# Minibinder variants against hypoxanthine phosphoribosyltransferase

The target is hypoxanthine phosphoribosyltransferase from the Microgenomates group.

Target sequence: MSAERIPQDGINREILIMEEDIAKRVQELADQISVDHKGENPLFVGILKGSFIFLGDLVRKLDPDLQAEVDFMAVSSYDGTRSSRQPKIGKDLNTDIKDRHVIVVEDIVDTGYSFDTLLRILAARNPASLKTCALVSKPARREVDVPIDYLGFTIPDNWVEGYGMDTDEKNRGLPDIVFRKT

Starting binder: QKLKYRELTEEQLEEALKILKKYGVKSFDDVYKLLEELFTEDSEAFIIFLHAFLGLRRQGKIPF

Predicted structure:
């Protein structure tokens, strides 16, 4: 299935990963997580806004005996020059994560800076475990090594949109992951 | 307008299969490591190999 409605903005886009391949891979990740976290009652922490579709599809495919819980964070980008800066949390968790088995869900990891910072913030709250799940990884952009325990796809250094990922808040609803030809 | 998906020739799929066999690929993690090691500097080659891998999966030519 392909996206039937795209913006009329003159930008040349192609499908990088079809909706059908995404759905199959998300099922595979859900199965793996269900096995690995059996009996743990894990808390999934979705990173707004980009993860919302991936998280929604992922949790709907989990083994229901997992009794997974869901919460969200929104953390603003940080672009200052001081080494001790902290990112601003726009929306924090409603759930106390101390002694919880936590799985952080992101849409994309490119440089790794925001993800690394977020993981450090969450680790300081003393969860029982802290695992990571990302729909896509851009290794060409990586500057900070971060663990990705559950990875959907590795993608090239292209601008991508769809399946939650945006340009200026637009195109999050495209069913495929699309890329811009350069 | 309808977005296009790049379909690969049978020759491109067979080449990708040879690469997967040559490197003893047995999992998604192995494929992702190959993409990172061999294709990170060339987005076009990266996309071609990624699409070939996904195509081989759809054809049932690899077991994962």

Every structure and outcome here is a computed prediction, not a lab measurement.

## Round 1: F28D

Bearing the F28D substitution, the binder is predicted to bind about as strongly as the starting design, which remains the reference. On binder helix 2, F28 rests against target R25. Aspartate forms a salt bridge there instead, but sits near the negative target E28, and binder Y32 loses touch with target L151. Gain and losses may cancel.

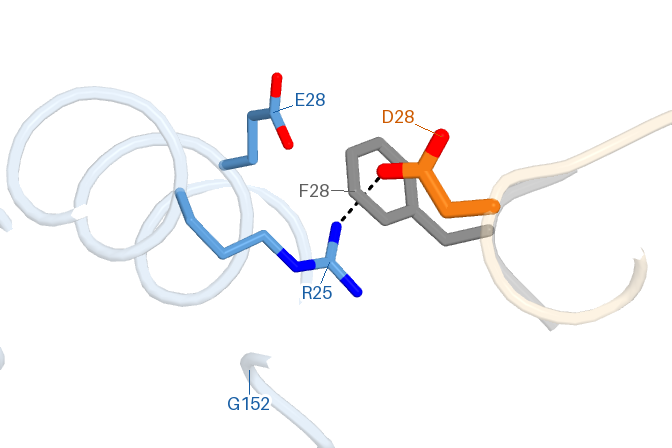
F28D beside target R25, E28 and G152, with the old side chain gray, the new one orange and target residues blue. These views use one predicted model apiece and draw its polar contacts as dashes; the description keeps to bonds found in a majority of the models.

## Round 2: L50P+R57E

The L50P+R57E variant is a far worse predicted binder than the reference. Both positions lie on binder helix 3, where L50 meets target L16 and R57 pairs with target E28. The variant cannot be placed reliably. Proline could disrupt the helix and glutamate could repel target E28, but their effects are not separated.

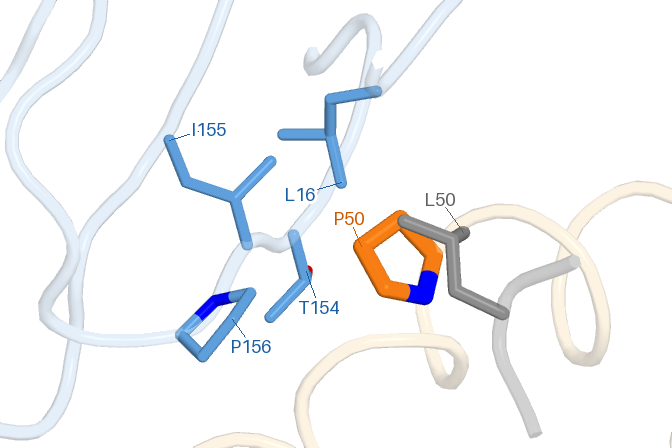
L50P with target L16, T154, I155 and P156.

## Round 3: S43T+R58V

For S43T+R58V, the computed verdict is strongly unfavorable. On helix 3, binder S43 only grazes target loop residues P156 to N158, while binder R58 lies against target M18 and forms a salt bridge with D21. No dependable pose emerges. Losing that charge pair is a plausible cause, though the β-branched threonine may contribute.

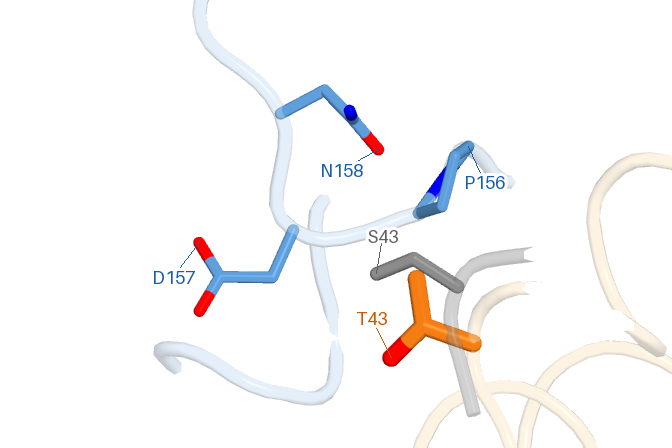
S43T, overlaid on the earlier pose, near target P156, D157 and N158.

## Round 4: L3F+Y32N

With L3F+Y32N, the binder is predicted to bind far more strongly and becomes the reference. In its N-terminal loop, F3 keeps leucine's contacts with target I6, R13 and I15 and also reaches P7, E14 and V178.

On helix 2, N32 retains tyrosine's hydrogen bond to the target G152 backbone and adds bonds to target T154, including its backbone. Binder D29 also gains a salt bridge with target R25. A compact amide seems suited to this loop's exposed polar groups, but neither substitution can take sole credit.

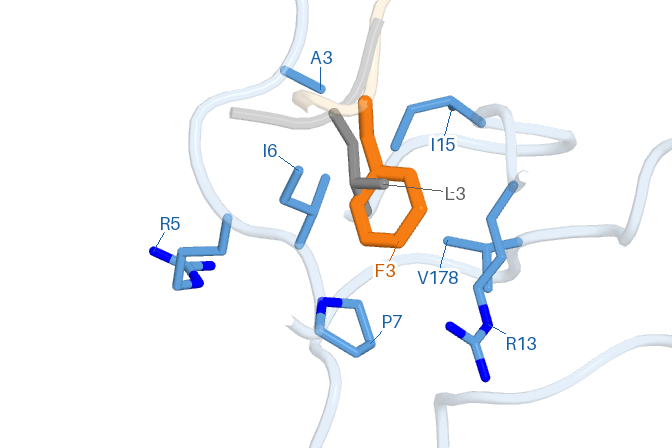
L3F among target residues including I6, P7, R13, I15 and V178.

## Round 5: F3R+H51L

Against this target, F3R+H51L is modelled as about equal to the reference, which stays. The pose, however, is different. Binder R3 has no lasting contact, and L51 on helix 3 touches target G56, whereas histidine hydrogen-bonded to the backbone of target I15 and L16. The tie therefore says little about what the original site tolerates.

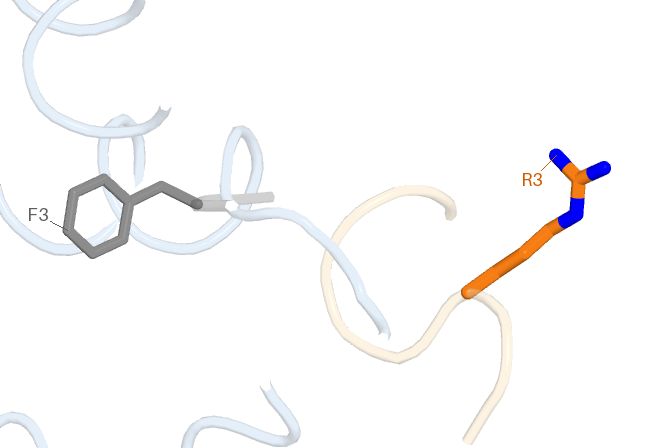
F3R, with the old binder superimposed on the new pose and no target residue close enough to draw.

## Round 6: Y5V+R57H

Looking at Y5V+R57H, the prediction is strongly unfavorable. In the binder's loop, V5 keeps tyrosine's contact with target M18 but loses I15. Binder H57 hydrogen-bonds to target K24 and E28, giving up the salt bridge. Binder L54 gains target I17, yet F3 loses target R13, E14 and V178. Either shorter side chain could be loosening the fit.

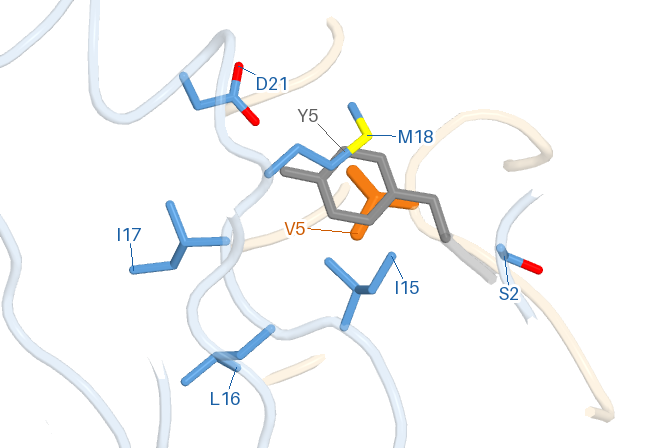
Y5V near target I15, L16, I17, M18 and D21.

## Round 7: K2R+H51F

Carrying K2R+H51F, the binder is expected to bind far less strongly. Its loop residue K2 only brushed target I6. In a different pose, R2 pairs with target E69 and F51 meets target G56, V59 and V70. Phenylalanine cannot reproduce histidine's hydrogen bonds to the target strand, which may explain the move.

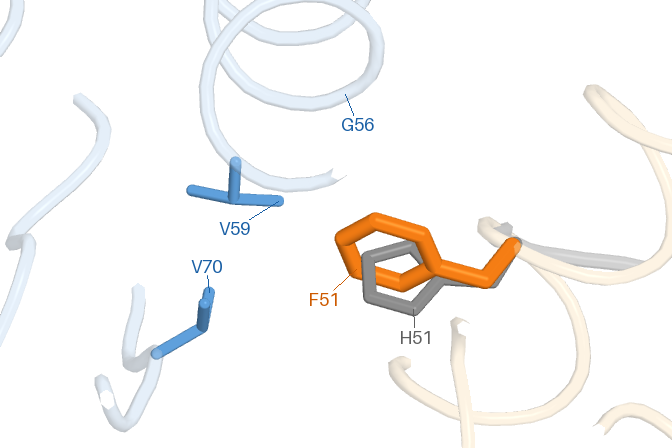
H51F with target G56, V59 and V70, the old binder superimposed on the new pose.

## Round 8: E36D+F46V

The E36D+F46V variant is a far poorer predicted binder. In the reference, E36 on helix 2 touches target P139, and F46 on helix 3 covers target T154, I155 and P156. The variant has no trustworthy placement. Valine is probably too small to cover that loop, although E36D is not tested alone.

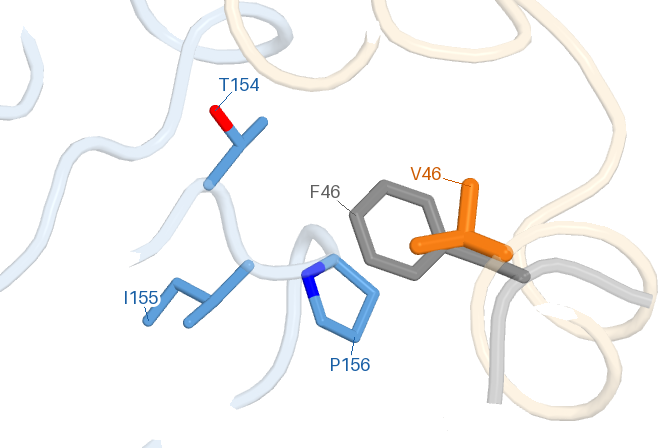
F46V, overlaid on the earlier pose, beside target T154, I155 and P156.

## Round 9: F3W

For F3W, the modelled verdict is strongly unfavorable. The binder adopts another pose, with W3 merely skimming target V59, L62 and P64. This substitution alone is responsible, perhaps because the indole is too bulky for the space phenylalanine fills around target I15 and V178.

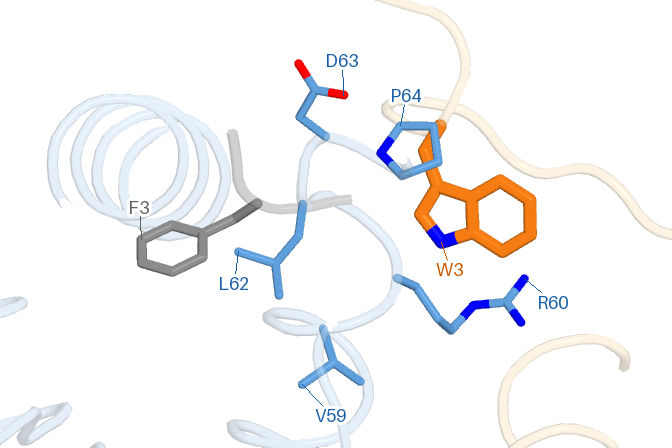
F3W near target V59, L62 and P64, the old binder superimposed on the new pose.

## Round 10: K4S+F28L

Bearing K4S+F28L, the binder has essentially unchanged predicted strength, and the reference stays. Its loop residue 4 touches target I15 only lightly either way, and L28 keeps phenylalanine's contacts with target R25 and F153, suggesting the ring is dispensable. Binder Y5 gains target D21, while F3 loses target R13, E14 and V178.

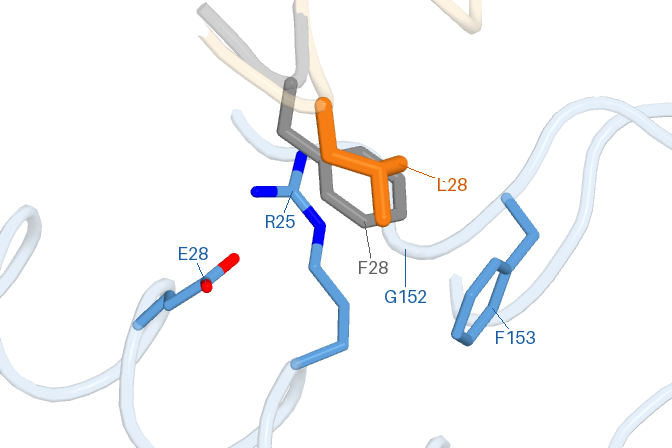
F28L with target R25, E28, G152 and F153.

## Round 11: Y5E+R58D

Y5E+R58D is computed to be a worse binder than the reference. The pose changes: binder E5 lacks tyrosine's contacts with target I15 and M18, and D58 pairs with target R60, close to the like-charged D57. Binder R58 had paired with target D21, so the new acids may be unwelcome at the original site.

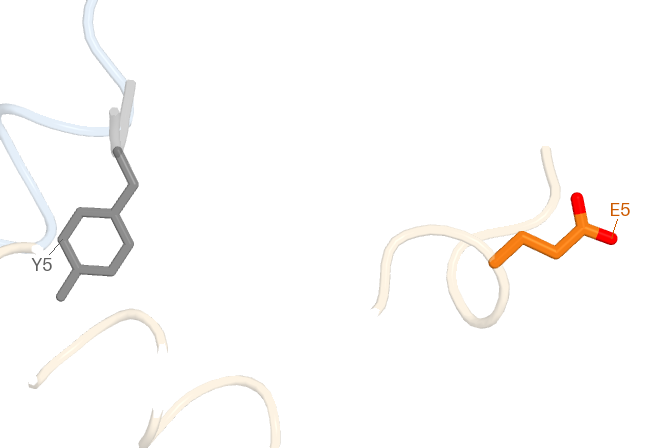
Y5E, with the old binder superimposed on the new pose and no target residue close enough to draw.

## Round 12: R6H+F28Q

Looking at R6H+F28Q, the predicted verdict is neutral, and neither substitution is kept. Binder loop residue 6 loses its salt bridge to target E14 but also escapes the positive K181, possibly an even trade. Binder Q28 still lies against target R25 and F153, while F3 loses target I6, R13 and E14 without evident cost.

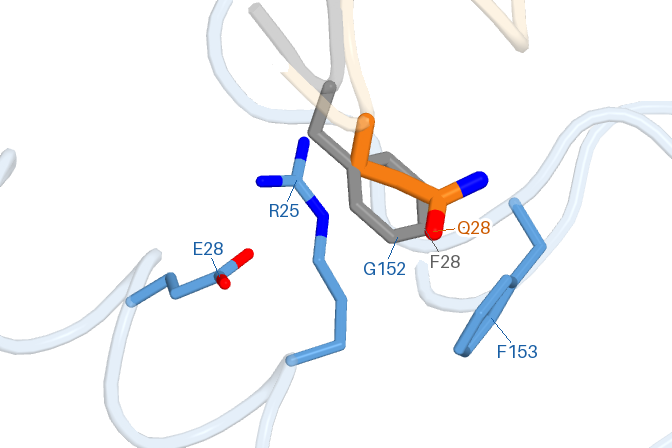
F28Q with target R25, E28, G152 and F153.

## Round 13: L54R+R57N

With L54R+R57N, predicted binding is far weaker. On binder helix 3, R54 adds a salt bridge to leucine's contact with target D21, but N57 loses the bridge to target E28 and hardly reaches K24. Binder H51 also loses its bond to target L16, and F3 its contact with target E14. The new charge pair apparently cannot compensate.

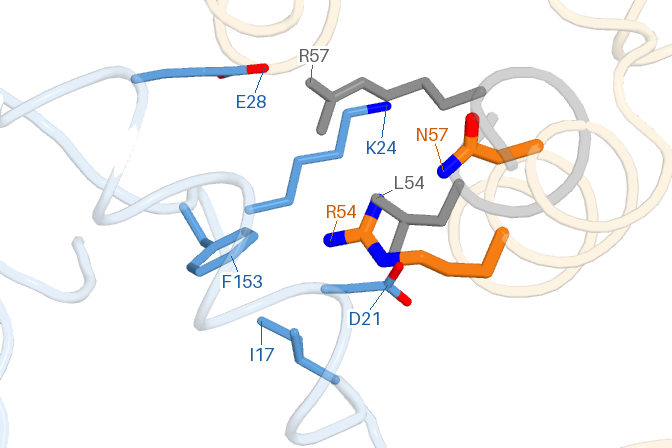
L54R and R57N with target I17, D21, K24, E28 and F153.

## Round 14: Q1R

The Q1R variant is a better predicted binder and becomes the reference. At the binder's N terminus, glutamine only brushed target I6, Q8 and N12. Arginine lies along target I15 and M18 and forms salt bridges with E20 and D176. Its long stem and positive tip appear to suit a hydrophobic patch bordered by acids.

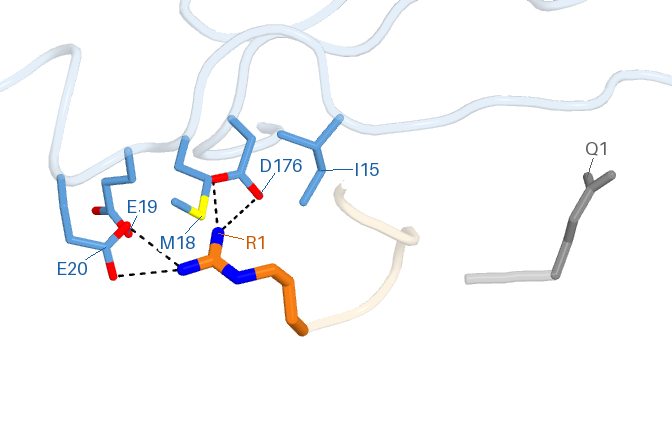
Q1R near target I15, M18, E20 and D176, the old binder superimposed on the new pose.

## Round 15: H51L+R57E

For H51L+R57E, the computed verdict is strongly unfavorable. The pose shifts, neither new residue holds a contact, and binder R1 loses target M18, E20 and D176. Leucine's side chain cannot hydrogen-bond to the target L16 backbone, and glutamate would face the acidic target E28, so both may contribute.

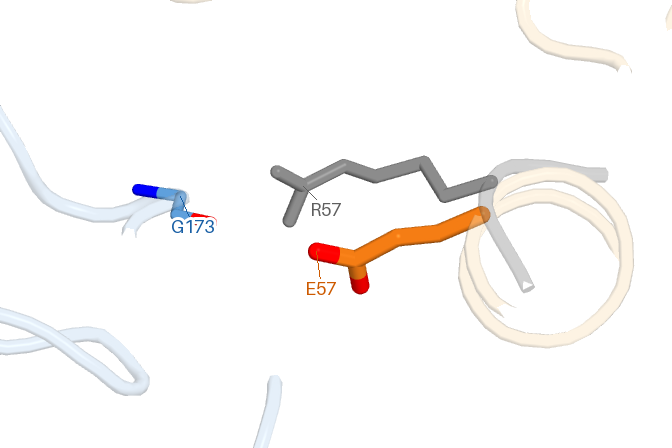
R57E with target G173, the old binder superimposed on the new pose.

## Round 16: E36K

Bearing E36K, the binder is expected to bind about as strongly as the reference, which stays. Lysine rests against target P139 as glutamate did, suggesting that charge matters little at this helix 2 position.

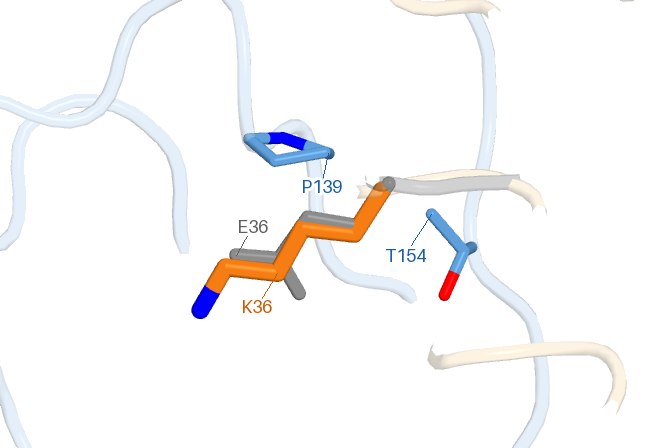
E36K beside target P139 and T154.

## Round 17: F46Q+L54A

F46Q+L54A is modelled as a worse binder than the reference. Binder Q46 keeps target P156 but loses T154 and I155, and A54 scarcely reaches target D21. Binder N32, T40 and I47 gain contacts with target L151, A140 and L16, respectively, apparently too little to offset the thinner packing along helix 3.

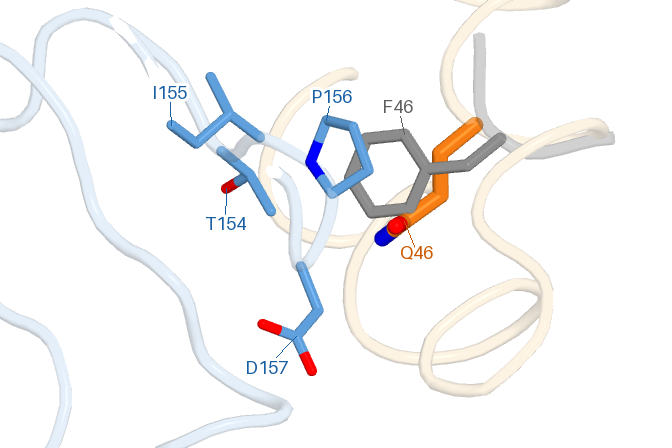
F46Q with target T154, I155, P156 and D157.

## Round 18: V25A+L38K

Looking at V25A+L38K, the predicted verdict is favorable, and both substitutions are kept. Neither binder position, 25 in a loop or 38 on helix 2, makes lasting contact with the target before or after. The contacts do not explain this gain.

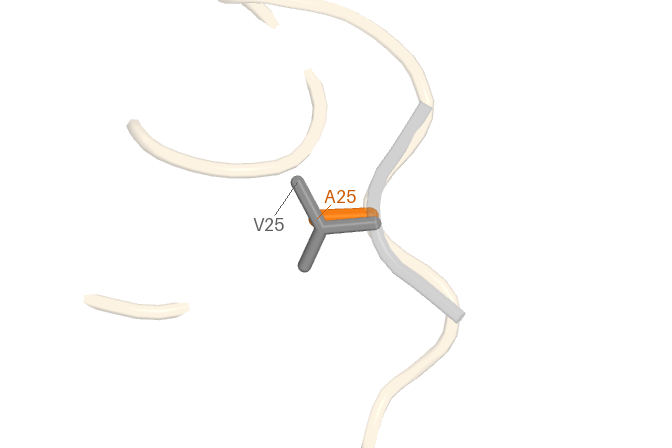
V25A, with no target residue close enough to draw.

## What this target wants from a binder

The best design carries Q1R+L3F+V25A+Y32N+L38K and is predicted to bind far better than the start.

Final sequence: RKFKYRELTEEQLEEALKILKKYGAKSFDDVNKLLEEKFTEDSEAFIIFLHAFLGLRRQGKIPF

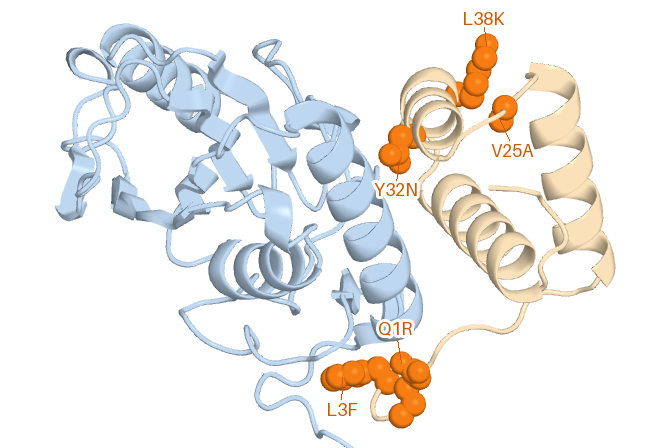
The final complex, with the target pale blue, the binder pale orange and side chains that differ from the start as orange spheres.

In the binder's N-terminal loop, the predictions favor arginine at 1, reaching target E20 and D176, with phenylalanine at 3 and tyrosine at 5 around target I15. On helix 2, they favor a small amide at 32 for target G152 and T154, and an acid at 29 for target R25.

On helix 3, they favor an aromatic ring at 46 over target T154 to P156, hydrophobic residues at 47 and 50, histidine at 51 for the target L16 backbone, and arginines at 57 and 58 for target E28 and D21. Most of these preferences rest on paired substitutions, and those at 29 and 47 on contacts alone.

Binder positions 28 and 36 tolerate varied chemistry. The predictions argue against tryptophan at 3, proline in helix 3, smaller residues at 46 and replacing R57 or R58. Every variant lacking R57 fares far worse, though each carries another substitution too.